The target was endoribonuclease L-PSP from Pseudomonadota.

Target sequence: MRGQVGTDFEGNLVGLGDPQAQTEQAMKNVKQLLEEAGSDLSHIVKTTTYIIDPRYREPVYQEVGKWLKGVFPISTGLVISGLAQPQWLMEIDVIAVIPDGYVK

Starting minibinder sequence: SLPWVNLVIEEDEDGGYDGYLPIDPDAEIDPEFVEELMEQLREDLEEAVEEYADVSDELLEEAVDRAHLEFNRKMRDYLQ

Predicted complex (target, then binder):
């Protein structure tokens, strides 16, 4: 699955300057893409979360945790200098099992 | 329902590892249990780096993943 940022279905950023809001939208996107692929959040085995500022750890990692309650993936974090657009404050990649298939 | 927890492991600039543990503010978790679990994690990560960092990236990653999975198992068991 491609990495998810805080843009909605129409490509509009949700939560300008707000890492928690962008992460919430990114997790909505993850949920939707997994469901379209025949899976769901409970099948996530690994996440990699990128943030562009160490001050964003708390709002970003907390929000991801709320969405993945009970899932307990292997979760890696990275602080990087920026993403493809300057307004994007975080990105999350996930690896999940598809119940009728194999991990992509 | 279970409270949420999300252990996140970051690699620092020196090839070491740091763990961050955001926890549901409504969770009633014994702070000594969390401290012991995080200390065990720190020890496991230090041992992984000492043993594998100059040997094999794959073995290092496997050791870090095992430490993470063991943390998750203990936390999950505690929360049930």

All structures and outcomes described here were predicted by computation, and none was measured experimentally.

Swapping in E61->R gave a candidate predicted to bind about as well as the starting design. E61, on the binder's second helix, had formed a salt bridge with target K46, whereas arginine put a like charge beside that lysine. Binder N6 also gained a hydrogen bond to target S75. The salt bridge appeared dispensable, and the starting design remained the current lead.

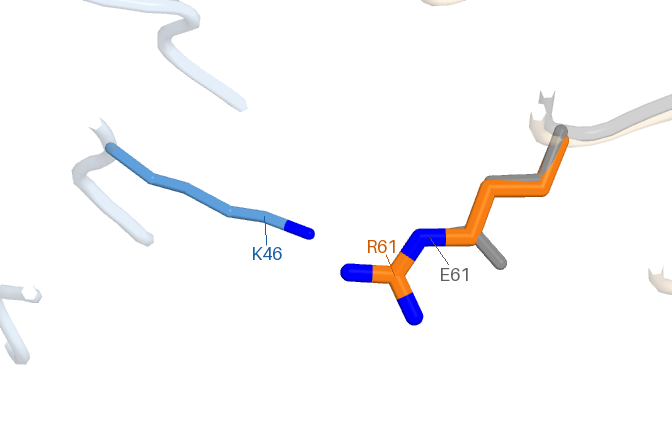
E61->R beside target K46, with the old side chain in gray, the new one in orange and target residues in blue. Dashes in these pictures mark polar contacts in a single prediction; only those that persist from model to model count as bonds in the text.

Once P22->T was made, the binder was predicted to grip the target more tightly. On the binder's second strand, proline had rested against target Y61 and Q62. Threonine kept only Q62, while binder Y20 came to lie against Y61. Proline lacks a backbone NH and fits poorly in many strands, so replacing it may have let this one settle. This candidate became the current lead.

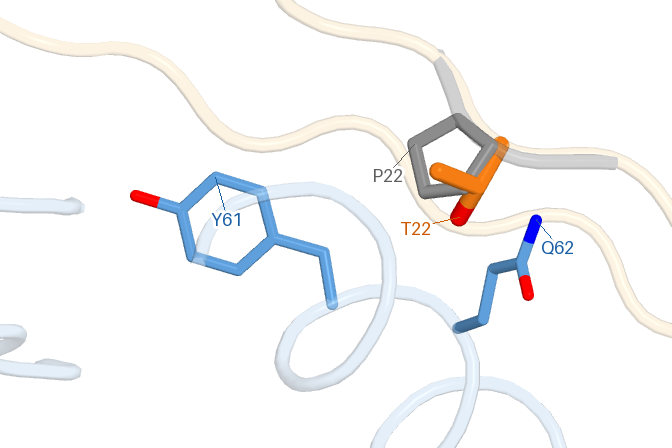
P22->T with target Y61 and Q62.

The candidate carrying L7->S fell far short of the current lead in predicted binding and could not be placed reliably on the target. L7, on the binder's first strand, had only grazed target S75. Its hydrophobic side chain may instead have supported the binder's own fold, which a small polar serine would do poorly.

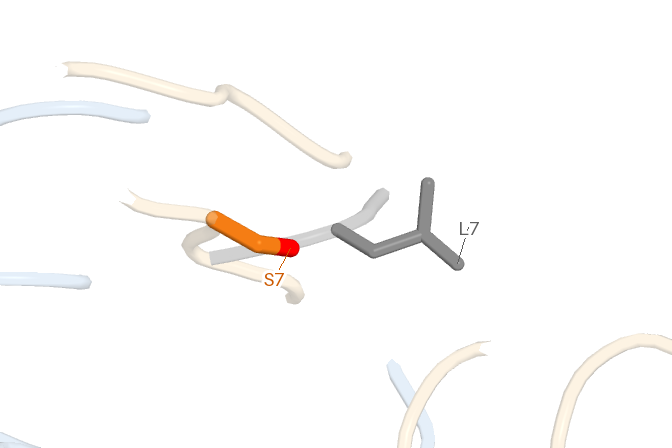
L7->S, overlaid on the earlier design's pose.

The predicted effect of I9->T on binding was a large reduction, with no dependable binding arrangement. I9, also on the first strand, had made backbone hydrogen bonds with the backbone of target S75 and G77. Threonine retains those backbone groups and isoleucine's branching, so the loss probably reflected its smaller, more polar side chain.

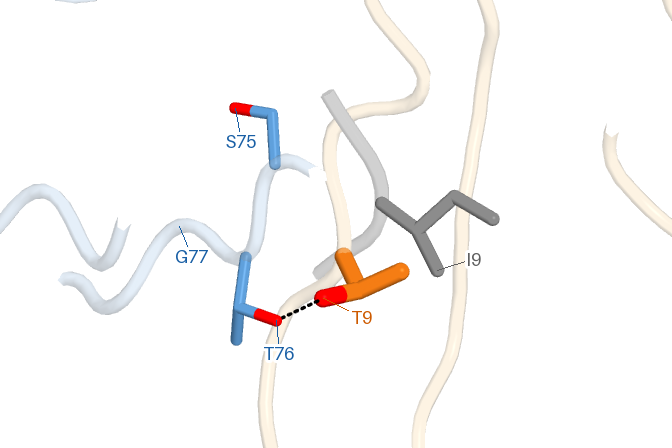
I9->T with target S75, T76 and G77.

Introducing N72->R produced a much weaker predicted binder. From the binder's second helix, asparagine had lain against target F72 and hydrogen-bonded to the backbone of F72 and P73. Arginine kept both interactions with F72 but lost the bond to P73. A short amide seemed to fit this target loop better than a long, charged side chain.

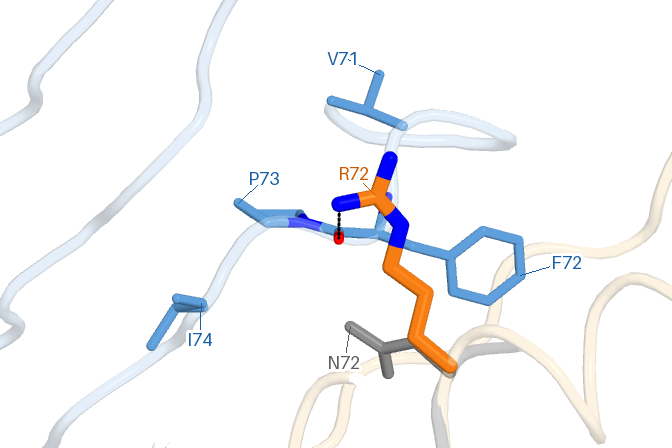
N72->R with target V71, F72, P73 and I74.

With E10->D in place, the modelled grip was about as tight as the current lead's. The shorter acid on the binder's first strand preserved the salt bridge to target R57 and the hydrogen bond to Y61, but no longer lay against G77. New hydrogen bonds, from the backbone of binder E11 to target G77 and from binder Y20 to target E58, may have compensated. The mutation was not retained.

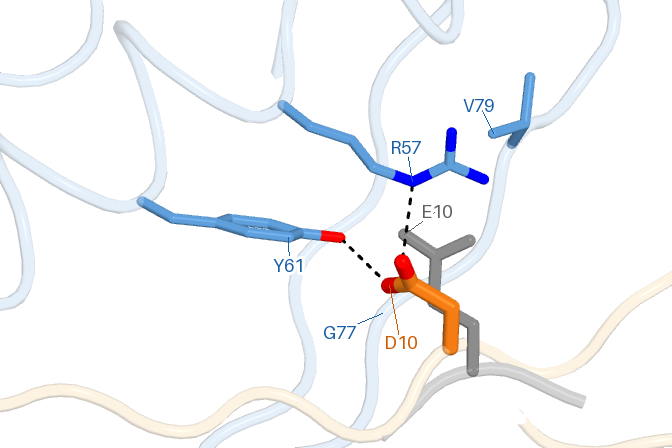
E10->D with target R57, Y61, G77 and V79.

The candidate bearing L7->F underperformed the current lead in predicted binding. Like leucine, phenylalanine scarcely reached target S75, so the contacts did not explain the decline. Taken with the larger loss for serine, it suggested that this binder position needed both hydrophobicity and a shape close to leucine's.

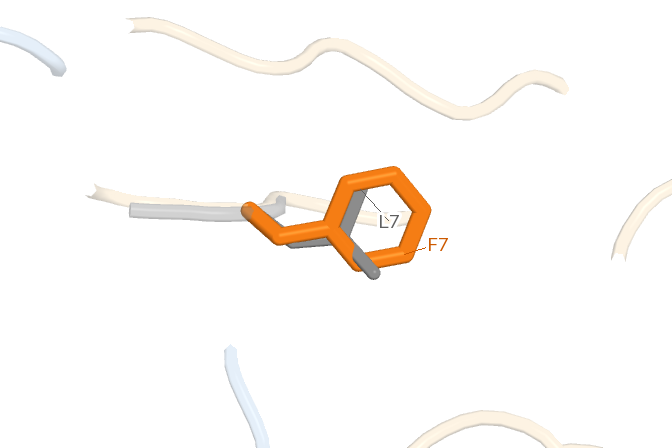
Close-up of L7->F on the binder.

Judged against the current lead, T22->L had a neutral predicted effect. Leucine extended the contact with target Q62 to E58 and Y61, while binder Y20 lost its contact with Y61. Touching more of the target helix brought no clear advantage, and threonine stayed.

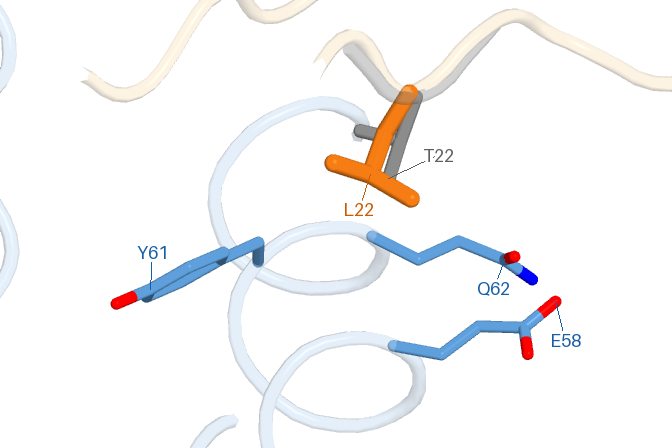
T22->L with target E58, Y61 and Q62.

Substituting I9->N left the binder far weaker in the prediction, with its position on the target uncertain. Asparagine could in principle have made isoleucine's backbone bonds to target S75 and G77. As with threonine, a polar side chain may have undermined the packing that held the strand in place.

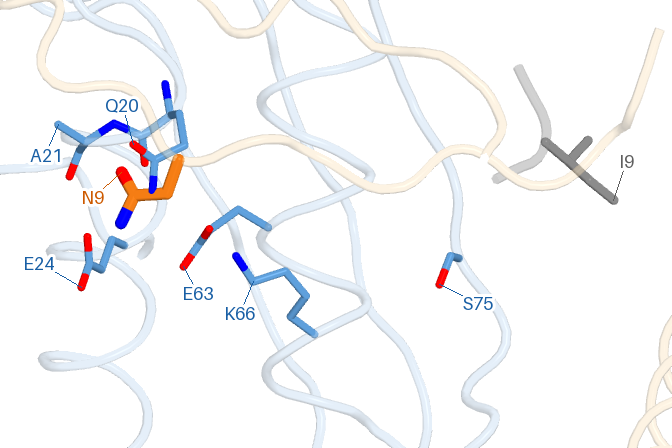
I9->N, overlaid on the earlier design's pose, with target residues including S75.

After H68->L, the binder was expected to hold the target far more loosely, and no convincing placement emerged. Histidine, on the binder's second helix, had sat against target I74 and S75. Its flat, polar ring may have suited the exposed edge of that strand in a way leucine could not.

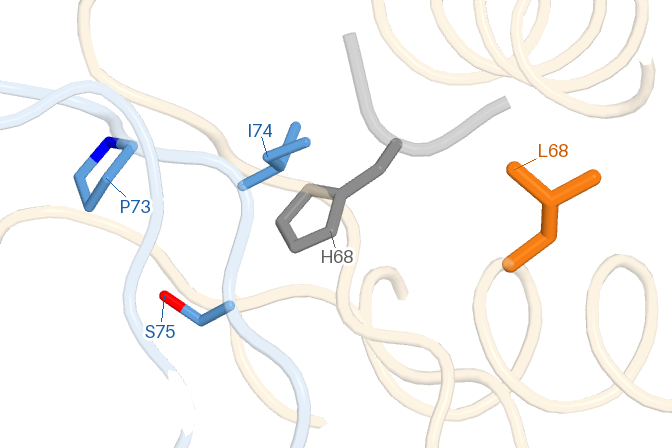
H68->L, overlaid on the earlier design's pose, with target P73, I74 and S75.

The candidate with Y20->F matched the current lead in predicted binding. Both rings lay against target R57 and Y61 from the binder's second strand, suggesting that the hydroxyl contributed little. Tyrosine was kept.

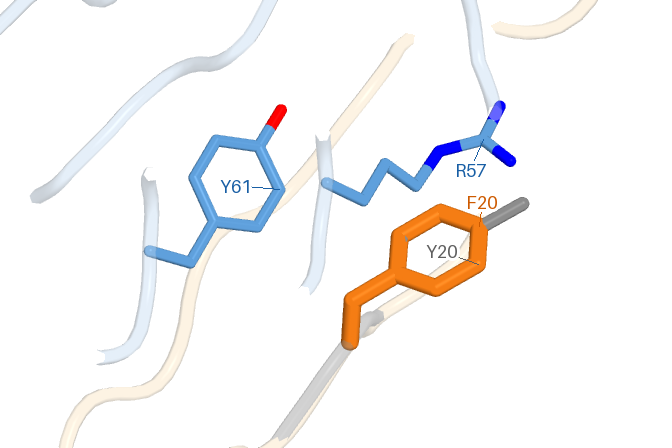
Y20->F with target R57 and Y61.

The computed effect of M75->V on binding was neutral. Valine, like methionine, touched target F72 from the binder's second helix. A smaller hydrophobic group apparently sufficed, but the current lead was unchanged.

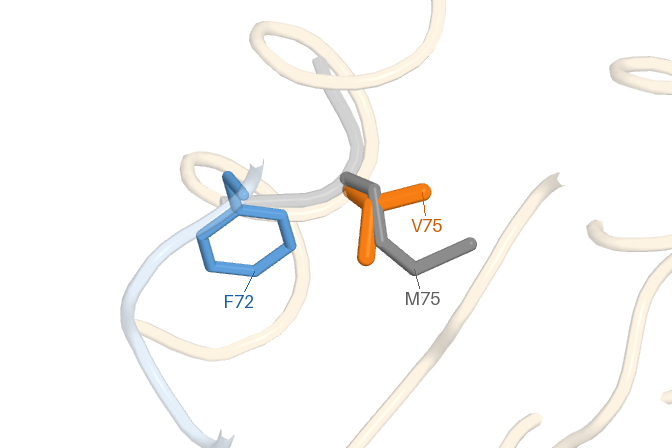
M75->V with target F72.

Swapping in I9->L left predicted binding level with the current lead. The backbone bonds to target S75 and G77 persisted. Set against threonine and asparagine, leucine indicated that this binder position needed a sizeable hydrophobic side chain, with some freedom in its branching. Isoleucine remained.

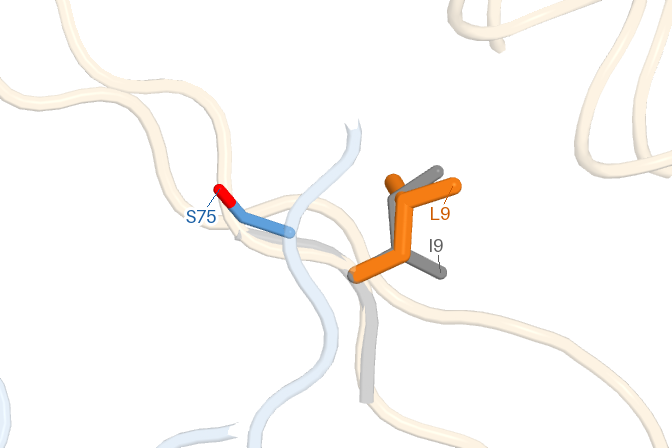
I9->L with target S75.

Once T22->Y was made, the modelled grip was tighter than the current lead's. Tyrosine covered target E58, Y61 and Q62, where threonine had touched only Q62, and binder Y20 gave up Y61. Binder V5 also met target F72, and binder N6 hydrogen-bonded to target S75. Leucine had reached the same residues as tyrosine without benefit, so the gain may have come from the broad aromatic ring or from these accompanying shifts. This candidate became the current lead.

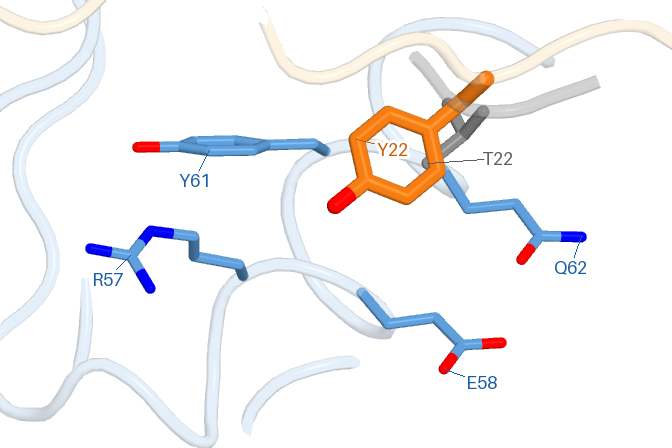
T22->Y with target R57, E58, Y61 and Q62.

The candidate carrying N6->I outperformed the current lead in predicted binding. On the binder's first strand, asparagine had touched target G65 and hydrogen-bonded to S75 and the backbone of Y61. Isoleucine gave up those bonds and nestled against G65 and P73, a largely nonpolar surface that plausibly favored a hydrophobic partner.

The surrounding interface shifted too. Binder P3 gained a backbone hydrogen bond to target G70, binder D24 formed a salt bridge with target K69, and binder Y22 exchanged target Q62 for R57. Binder V8 lost contact with target S75, and binder E10 lost its hydrogen bond to target Y61. The mutation was carried forward in the current lead.

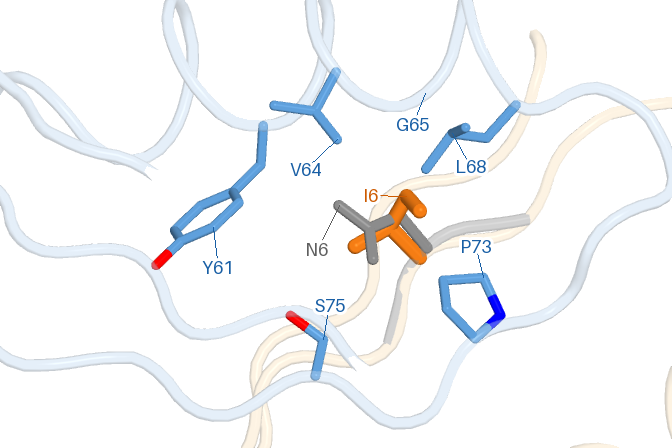
N6->I with target Y61, V64, G65, L68, P73 and S75.

The predicted effect of W4->Y was neutral. In the binder's N-terminal loop, tryptophan had spanned target Q62, G65, K66 and K69, and tyrosine kept all but Q62. Either ring seemed able to cover the surface left open by the glycine, and tryptophan was retained.

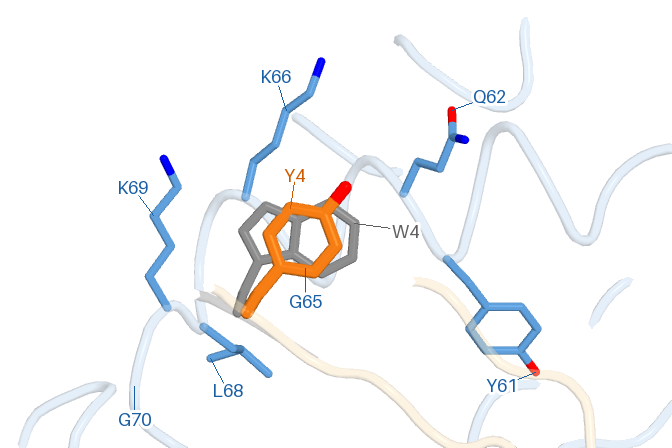
W4->Y with target residues including Q62, G65, K66 and K69.

Introducing L79->M yielded a weaker predicted binder. Leucine, at the end of the binder's second helix, had pressed against target F72, which methionine only brushed. Binder L2 and P3 lost their interactions with target G70. Binder I6 moved from target P73 to V64 and S75, and binder V8 regained S75. The more flexible methionine may have loosened the hold on the target loop, and leucine stayed.

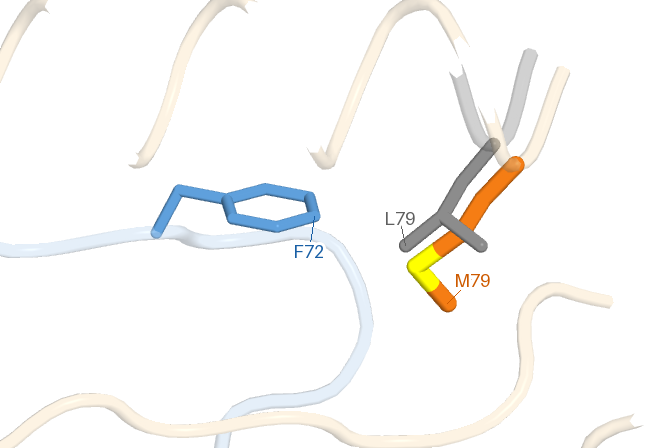
L79->M with target F72.

With E10->D made in the current lead, the binder was expected to grip more loosely. Aspartate kept both the salt bridge to target R57 and the contact with G77, so the contacts offered no clear explanation. The same mutation had been neutral earlier, when it came with additional hydrogen bonds, suggesting that its effect depended on the surrounding design. Glutamate was retained.

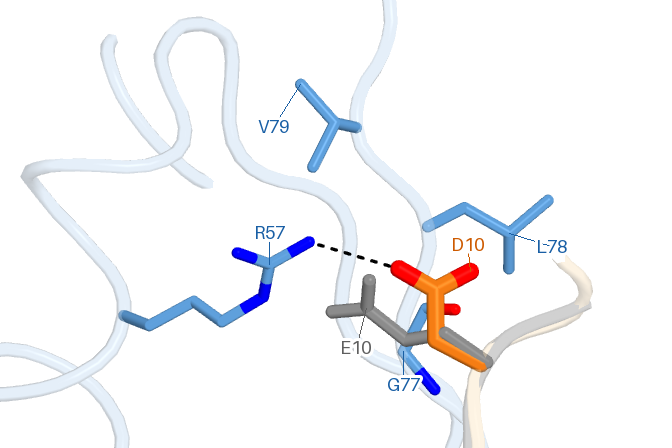
E10->D with target R57, G77, L78 and V79.

The best design overall carried N6->I/P22->Y, with tyrosine reached by way of threonine. It was predicted to bind far better than the starting design, through a confidently modelled interface.

Final sequence: SLPWVILVIEEDEDGGYDGYLYIDPDAEIDPEFVEELMEQLREDLEEAVEEYADVSDELLEEAVDRAHLEFNRKMRDYLQ

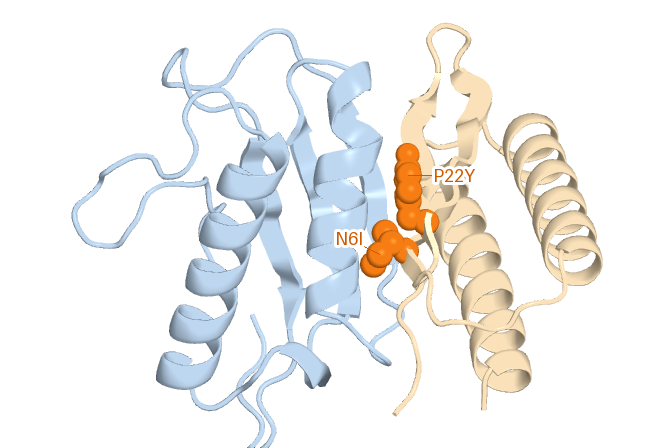
The final complex, with the target in pale blue, the binder in pale orange and the side chains that differ from the start as orange spheres.

Taken together, the predictions favored a binder whose first strand paired with target S75 and G77, supported by leucine at position 7 and isoleucine or leucine at position 9. Polar replacements at either position were heavily penalized, and phenylalanine at 7 less so. Along the target helix, they favored isoleucine at binder position 6 against G65 and P73, and tyrosine at 22 against R57, E58 and Y61. Either aromatic residue tried served at binder positions 4 and 20. Glutamate was the safer acid at binder position 10 opposite target R57, whereas the salt bridge to target K46 appeared unnecessary.

On the binder's second helix, the predictions favored histidine over leucine at 68 against target I74 and S75, and asparagine over arginine at 72, where it bonded to the backbone of target F72 and P73. Around the F72 ring, binder position 75 accepted methionine or valine, while position 79 favored leucine over methionine.